Redesigning an antibody against a Flavobacteriales thioredoxin

The target is a thioredoxin, a small thiol reductase, from Flavobacteriales. The site spans its C-terminal helix and the neighboring strands and loops.

Target sequence: MIELKEDNLGEVLSKTDKVLVQYGAGWCGNCRIMKPKFKKFAAENPNASFYYVDAEKLPKSRQYADVSNLPTFAAFEKGKIIGQVQTNKLQVLKDFVDEVASN

Starting antibody Fv: VH: QVQLPESGPRLVKPSETLSLTCSVSGEDDDMNNDYWTWIRQHPGKGLEWIGNINPKGTINYSPSLKTRLTISIDTSKNQFYLRLNSATAADTAVYYCARANFMVLRFKPLMTGMDVWGQGTTVTVSS VL: DIVMTQSPLSLPVTPGEPASISCRSSQSYVSSRSRNLLDWYLQKPGQSPQLLIYLLKRRYSGVPDRFSGSGSGTYFTLKISRVEAEDVGVYYCMQSVGRSITFGQGTKVEIK

Folding the sequences together gives this model.
């Protein structure tokens, strides 16, 4: 899992077929709880690229999904969003990741 | 933990409207990302799906009940409702509300299970 | 409407032995859009139904690994590898295809 430092998610999406993103912020308690779980899923799913995006610090990267609540998890294929979930439920996140990353 | 108590009159007269409320409580996501579902079970019988609602505007009804059925939701109160007009004795059942997890992926809706159920409320339709 | 037909409707079991419940749909799940939309629920005596299996074969959190779901096309199976006394109740399959939801008739599992 990569924490995006530059506001350039568009470049990542142009180069990478399957991308999953956790949108969060430093003040977001549920983002801190979910982040290590998302990192674990990243290690289990090497066929997809996993990113963390600070939705307040990286406003251009935020615009690729509907980030109306935190955390928001978004999935992209061939540079296009294919789905998102806004959840604090581990099982919902796991199902989302598995449906995106499984061949 | 999420709870879904059902409430409403337990005795309904024939030809009147059966009305139930499901109150959603507990620590969970807002109601917008799930389908909120009504199910009933007649005495000694199996489960029957009545209908569901997602707050983003999708409402689905069982074809056998559709002409008498209204399901609505008030997310500001964390409640969703069942109205079944023109009640008959055949509507006597235990009524459950349930949360069905939901996502859209690759433009396909995926229902990911009814993971939380209310305790059920018995409604009797009798004169 | 899709009809879900369960077999058997009554299943007496001995603890420690395997059990199998089948569910057949009146229409095929052949298309990828309908794949993985089958659930299994258990209603223990005097309780509300509880989720066991969703998306065909995924065990819900806390469900023991003695429960497994499988199937394809129009035929689906729930297996219990070693039945325990706490597994008694009525088992329902459920299909959600498109915007329609249909339960099977139920299979009552009870100790011999």
């Amino acid at each position: 899992m990569i924490e995006l430092k530059e506001d350039n998610l568009g470049e990542v999406l142009s180069k990478t077929d399957k991308v999953l993103v956790q949108y969060g912020a430093g003040w977001c308690g549920n983002c801190r709880i979910m982040k290590p779980k998302f990192k674990k899923f990243a290690a289990e799913n090497p066929n997809a690229s996993f990113y963390y995006v600070d939705a307040e610090k990286l406003p251009k990267s935020r615009q690729y999904a509907d980030v109306s609540n935190l955390p928001t998890f978004a999935a992209f294929e061939k540079g296009k969003i294919i789905g998102q979930v806004q959840t604090n439920k581990l099982q919902v996140l796991k199902d989302f990741v598995d449906e995106v990353a499984s061949n | 933990q999420v709870q879904l108590p059902e409430s409403g009159p337990r005795l309904v007269k024939p030809s009147e409207t059966l009305s139930l409320t499901c109150s959603v409580s507990g620590e969970d996501d807002d109601m917008n990302n799930d389908y909120w579902t009504w199910i009933r079970q007649h005495p000694g019988k199996g489960l029957e799906w009545i209908g569901n609602i997602n707050p983003k505007g999708t409402i689905n009804y069982s074809p056998s009940l559709k002409t008498r059925l209204t399901i609505s939701i008030d997310t500001s109160k964390n409640q969703f409702y069942l109205r079944l007009n023109s009640a008959t004795a055949a509507d006597t059942a235990v009524y459950y509300c349930a949360r069905a997890n939901f996502m859209v992926l690759r433009f396909k809706p995926l229902m990911t299970g009814m993971d939380v159920w209310g305790q059920g409320t018995t409604v009797t339709v009798s004169s | 409407d899709i009809v879900m037909t369960q077999s058997p409707l009554s299943l007496p079991v001995t603890p420690g032995e395997p059990a199998s419940i089948s569910c057949r749909s009146s229409q095929s799940y052949v298309s990828s859009r309908s794949r993985n939309l089958l659930d299994w629920y258990l209603q223990k005596p005097g309780q509300s139904p509880q989720l066991l299996i969703y998306l065909l074969k995924r065990r819900y959190s806390g469900v023991p690994d003695r429960f497994s779901g499988s199937g394809s096309g129009t035929y689906f199976t729930l297996k219990i590898s070693r039945v325990e006394a706490e597994d008694v109740g009525v088992y329902y399959c459920m299909q959600s295809v498109g915007r329609s939801i249909t339960f099977g008739q139920g299979t009552k599992v009870e100790i011999k």

Numbering is sequential along each chain. Binder residues are called heavy or light, and all others are the target's. Every effect described rests on a computed assessment of a predicted structure, and nothing is measured. Each round modifies the working design, the best so far.

Round 1. What follows from heavy D29L in CDR-H1 and light S61P in CDR-L2? Prediction: the pair is disfavored by the calculation. Heavy Asp29 hydrogen-bonds to Thr87 and the Asn88 backbone, which a leucine side chain cannot do, although heavy Asn32 takes over at Asn88. Light 61 only grazes Gln91 either way. The lost bonds may contribute, but the replacements are not tested separately.

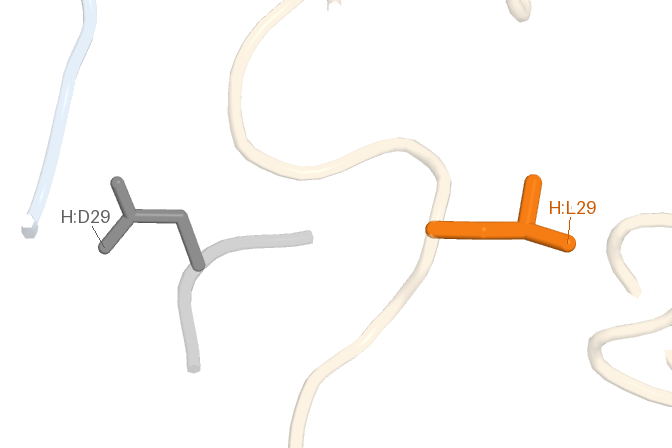
Heavy D29L, with the old side chain gray and the new one orange; target residues, blue in these close-ups, are too distant to appear. Only one of the repeated predictions is pictured each time, with dashes for its possible hydrogen bonds; the text counts only contacts that most of the models share.

Round 2. How do heavy D29R and light R58K, in CDR-L2, fare together? Prediction: the modelled interaction is about unchanged. Heavy 29 again loses its contacts, so these appear dispensable here. Light Lys58 forms salt bridges with Asp95 and Asp98, where arginine paired with Asp95 and Glu99. A gain could be masking a loss, and neither replacement is kept.

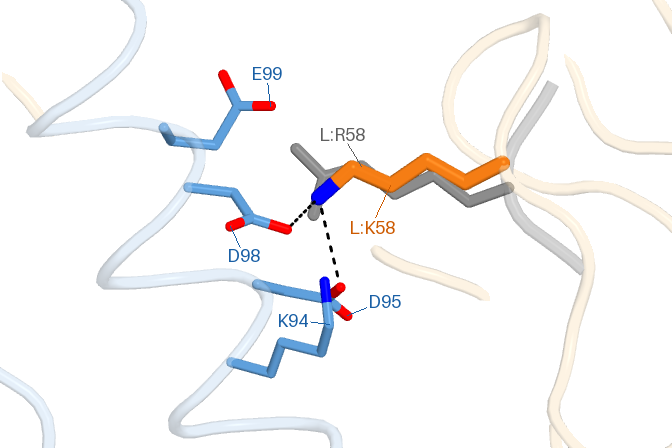
Light R58K with target Lys94, Asp95, Asp98 and Glu99.

Round 3. What about heavy D28Y in CDR-H1 with light L55M in CDR-L2? Prediction: the calculation is essentially indifferent. Heavy 28 makes no lasting contact as either residue. Light Met55 lies more closely against Glu99 than leucine does, and heavy Met103 also reaches it, without evident benefit. The working design stays.

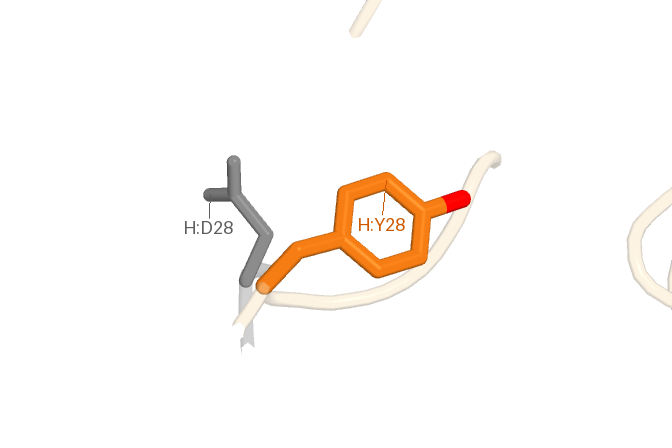
Heavy D28Y, with no target residue near enough to draw.

Round 4. What does heavy N33D, in CDR-H1, do alone? Prediction: it impairs modelled binding. Heavy Asn33 hydrogen-bonds to the Gln86 backbone, whereas aspartate hardly reaches that residue. The two are similar in shape, but aspartate cannot donate a hydrogen bond, which probably explains the loss.

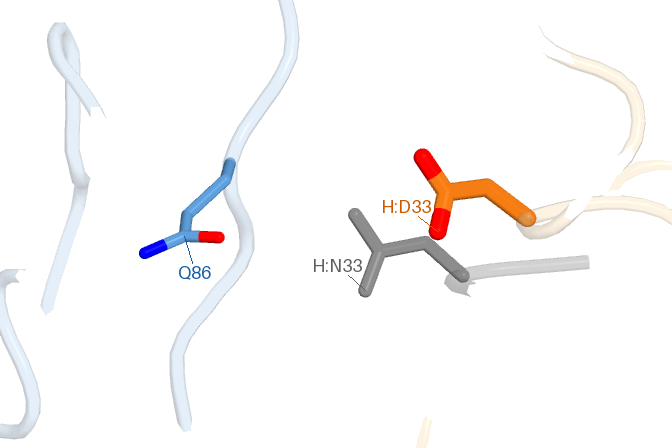
Heavy N33D beside target Gln86.

Round 5. What happens with heavy D30A in CDR-H1, heavy L105F in CDR-H3 and light S61Y? Prediction: the combination is strongly disfavored, and no reliable complex emerges. Heavy Leu105 nestles among Ile82, Phe96, Glu99 and Val100, while the other two positions are peripheral. Phenylalanine may fit that surface poorly, though its share of the blame is unknown.

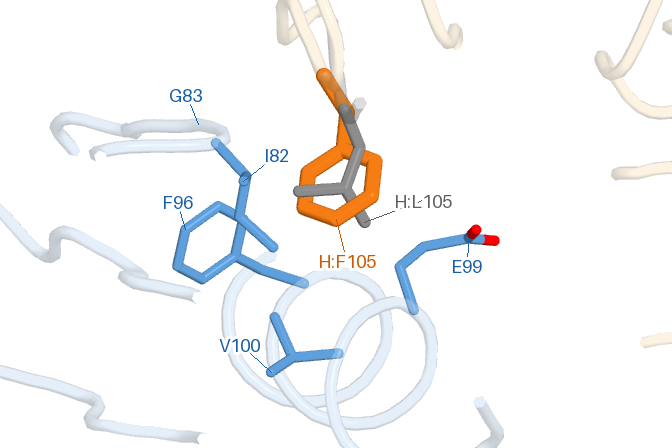
Heavy L105F with target Ile82, Phe96, Glu99 and Val100.

Round 6. How does the design respond to heavy D29I, heavy N101D in CDR-H3 and light S100P in CDR-L3? Prediction: the modelled interaction gets much weaker, leaving the antibody's placement uncertain. Heavy Asn101 had hydrogen-bonded to Lys89 and rested on Val92. Aspartate might suit the lysine but is costly to bury against valine. Losing the heavy Asp29 bonds or stiffening CDR-L3 could also matter.

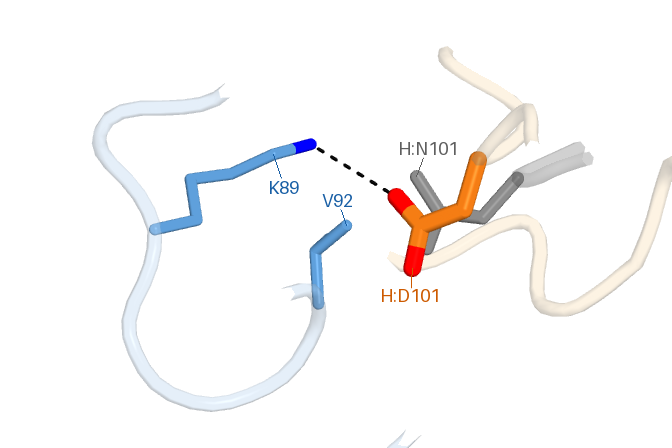
Heavy N101D with target Lys89 and Val92.

Round 7. What comes of heavy R99Q in CDR-H3 and light Y54Q in the framework? Prediction: the calculation heavily disfavors them and finds no dependable arrangement. Removing heavy Arg99 should ease repulsion with Lys89, but also removes a side chain lying against it. Light Tyr54 had both covered and hydrogen-bonded Gln91 and Asp95, which the smaller glutamine may not manage.

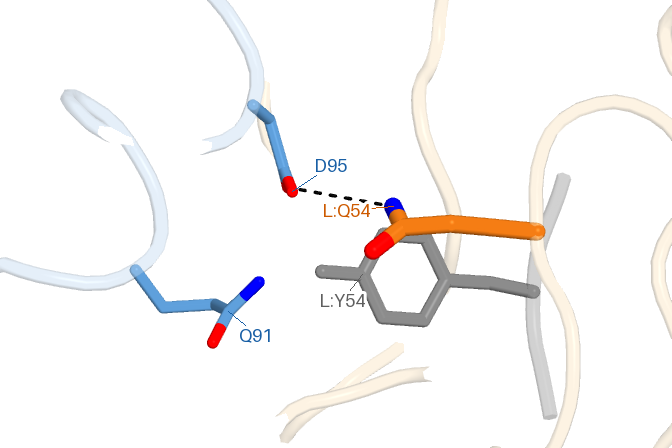
Light Y54Q with target Gln91 and Asp95.

Round 8. What is the effect of heavy F107T and L110K, both in CDR-H3, with light R58H? Prediction: binding is expected to suffer badly, and the docking becomes unreliable. Heavy Phe107 had brushed Ile82, and heavy Leu110 had leaned on Glu99. Histidine is shorter than light Arg58 and mostly neutral, so forfeiting the salt bridges to Asp95 and Glu99 is one plausible cause.

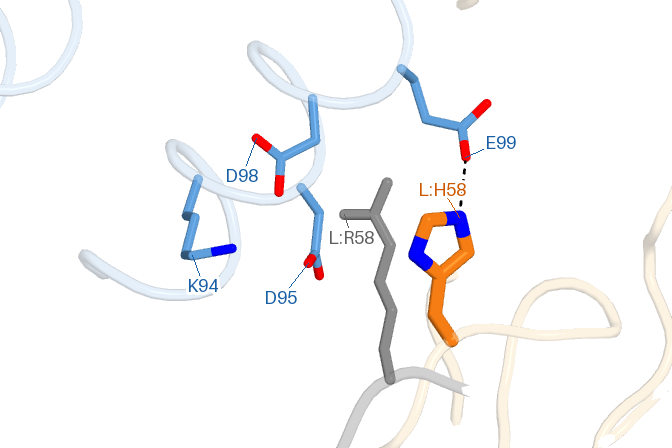
Light R58H with target Lys94, Asp95, Asp98 and Glu99.

Round 9. How do heavy M103F and V104L, neighbors in CDR-H3, fare? Prediction: the modelled interaction gets much stronger, and this becomes the working design. Heavy Phe103 retains methionine's contacts with Asp95 and Phe96 and adds Val85 and Glu99, suggesting that the ring better fills the space between strand and helix. Heavy Leu104 lies against Gln84, which valine only skimmed, and their backbones hydrogen-bond. Heavy Lys56 gains bonds to Ser68 and Gln86, while heavy Leu105 loosens from Ile82 and Phe96. The two replacements share the credit.

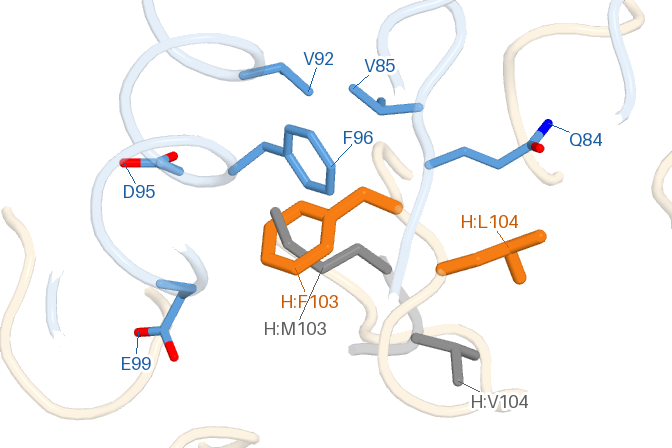
Heavy M103F and V104L with target Gln84, Val85, Asp95, Phe96 and Glu99.

Round 10. What does heavy L104T do? Prediction: it is disfavored by the calculation. The backbone bond to Gln84 survives, but the close side-chain contact disappears. Leucine's longer, nonpolar side chain therefore seems to contribute in its own right, and it stays.

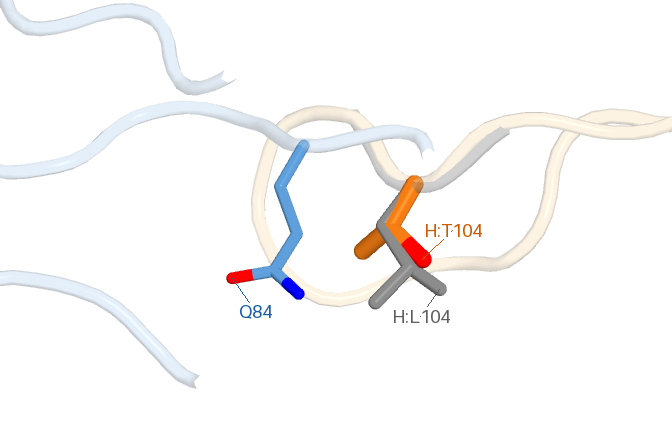
Heavy L104T beside target Gln84.

Round 11. What about heavy L105G? Prediction: it greatly impairs modelled binding. Heavy Leu105 now has only glancing contact with Ile82, Gly83, Glu99 and Val100; glycine retains just that with Ile82. The heavy Lys56 bond to Ser68 also goes. These changes hardly explain so large a drop, but glycine may leave the loop too flexible.

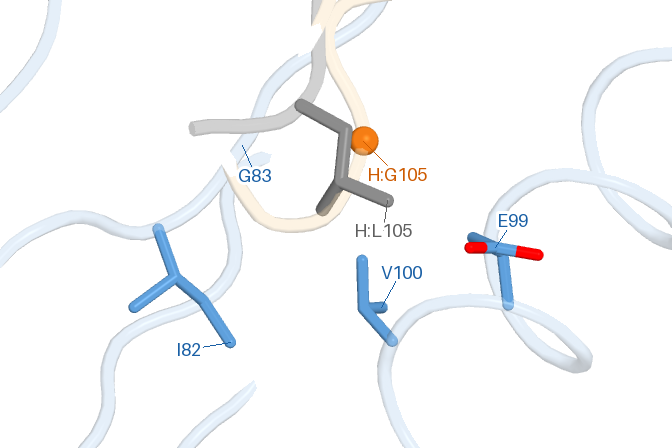
Heavy L105G with target Ile82, Gly83, Glu99 and Val100.

Round 12. What results from heavy F103K and L104T with light Y54I? Prediction: the set is strongly disfavored, with no trustworthy binding geometry. Lysine puts a charge where the ring met Val85 and Phe96, and isoleucine cannot make light Tyr54's hydrogen bonds. Either could compound the cost already seen for threonine.

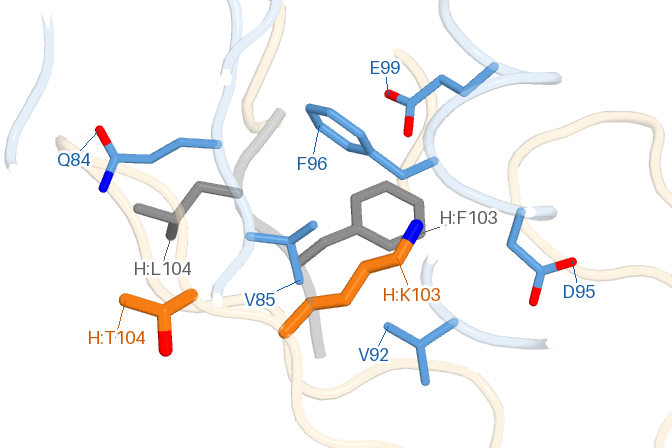
Heavy F103K and L104T with target Gln84, Val85, Asp95 and Phe96.

Round 13. How does heavy N33Y fare alongside light L55N and R58Y? Prediction: the modelled interaction weakens sharply. Heavy Tyr33 trades asparagine's bond to Asn69 for bonds to Asn30 and the Leu70 backbone, and spreads over Pro71, Gln86, Thr87 and Asn88. Light Tyr58 hydrogen-bonds to Glu99 but cannot form salt bridges, and light Asn55 makes no lasting contact. Heavy Phe103 also slips from Asp95 and Glu99, and heavy Leu104 from Gln84. Losses along the helix may outweigh the new contacts.

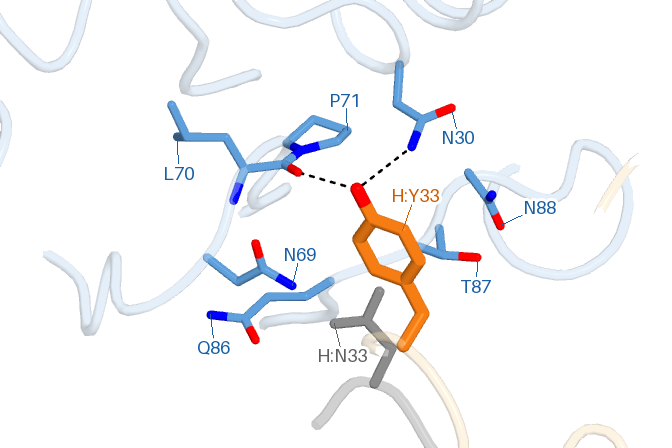
Heavy N33Y with target Asn30, Leu70, Pro71, Gln86, Thr87 and Asn88.

Round 14. What follows from heavy L105P, F107L and T112S, all in CDR-H3? Prediction: the calculation strongly disfavors them and cannot settle on a complex. Heavy Leu105 and Phe107 had touched the target only lightly, and heavy Thr112 had no steady partner, so contacts explain little. Proline may distort the loop beside heavy Leu104.

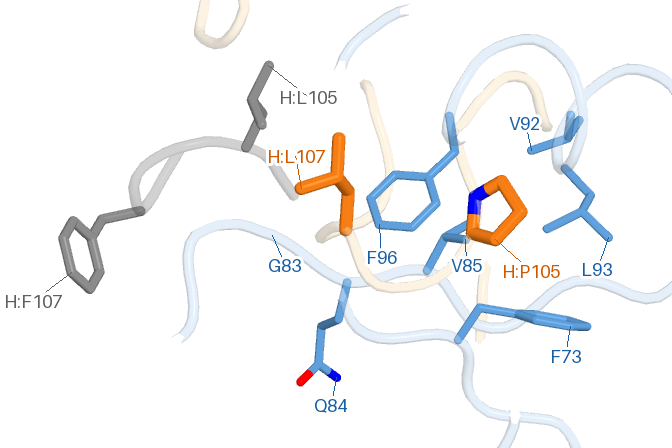
Heavy L105P and F107L laid onto the earlier pose, with target Gly83, Gln84, Val85 and Phe96.

Round 15. What does light R58K do on its own? Prediction: it improves modelled binding and joins the working design. As in round 2, the salt bridge to Asp95 persists while Asp98 replaces Glu99 as a partner. Lysine may fit this pair of aspartates better. The earlier neutral result could reflect either heavy D29R or the different CDR-H3.

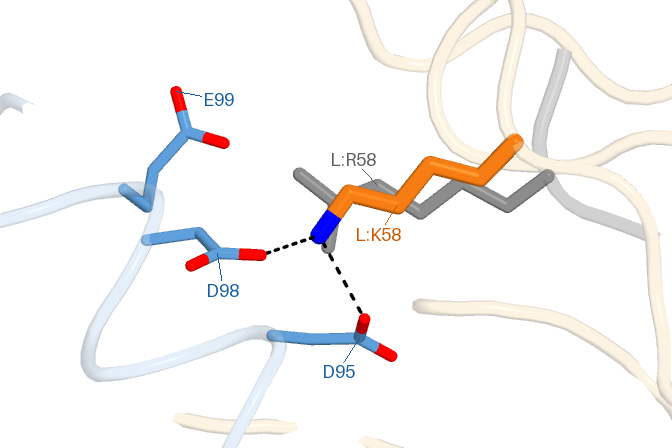
Light R58K with target Asp95, Asp98 and Glu99.

Round 16. What happens with heavy N33Y, heavy R106Q in CDR-H3 and light Y54R? Prediction: the trio is favored by the calculation and is kept. Heavy Tyr33 again bonds to Asn30 and the Leu70 backbone, covering Gln86, Thr87 and Asn88. Light Arg54 replaces tyrosine's hydrogen bonds with a salt bridge to Asp95 and rests against Gln91. Heavy Gln106 gives up arginine's salt bridge to Glu77 but keeps the backbone bond to Ile82. Bonds from heavy Asp30 to Asn69 and heavy Asn101 to Lys89 vanish. No replacement is isolated, but heavy Tyr33 alone seems unlikely to explain round 13.

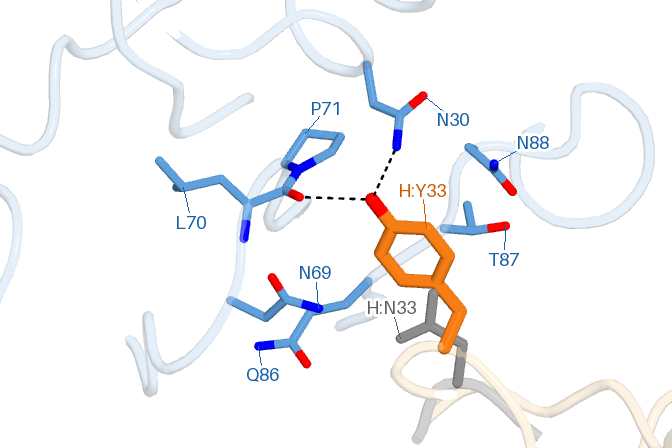
Heavy N33Y with target Asn30, Leu70, Gln86, Thr87 and Asn88.

The best design overall is that of round 16, carrying heavy N33Y, M103F, V104L and R106Q with light Y54R and R58K. Its interface is confidently modelled, and it is predicted to bind far better than the start.

Final sequence: VH: QVQLPESGPRLVKPSETLSLTCSVSGEDDDMNYDYWTWIRQHPGKGLEWIGNINPKGTINYSPSLKTRLTISIDTSKNQFYLRLNSATAADTAVYYCARANFFLLQFKPLMTGMDVWGQGTTVTVSS VL: DIVMTQSPLSLPVTPGEPASISCRSSQSYVSSRSRNLLDWYLQKPGQSPQLLIRLLKKRYSGVPDRFSGSGSGTYFTLKISRVEAEDVGVYYCMQSVGRSITFGQGTKVEIK

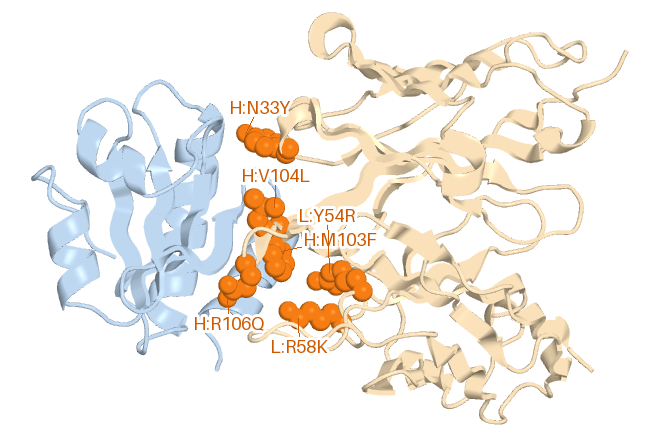
The final complex, with the target pale blue, the binder pale orange and the changed side chains as orange spheres.

Against this target, the predictions favor a hydrophobic CDR-H3 whose backbone pairs with Ile82 and Gln84. They favor phenylalanine at heavy 103, against Val85 and Phe96, together with leucine at heavy 104 and 105. Along the acidic helix they favor positive charge: lysine at light 58 for Asp95 and Asp98 and, with less direct support, arginine at light 54. Heavy 33 appears to need a hydrogen-bond donor, with tyrosine reaching Asn30 and Leu70. Heavy Asp34 and light Arg33 supply further modelled salt bridges, to Lys89 and Glu77.

The clearest choices to avoid are aspartate at heavy 33, threonine at heavy 104 and glycine at heavy 105. On the weaker evidence of combined replacements, the predictions also discourage charge at heavy 103, phenylalanine or proline at heavy 105, glutamine or isoleucine at light 54, and loss of the positive charge at light 58.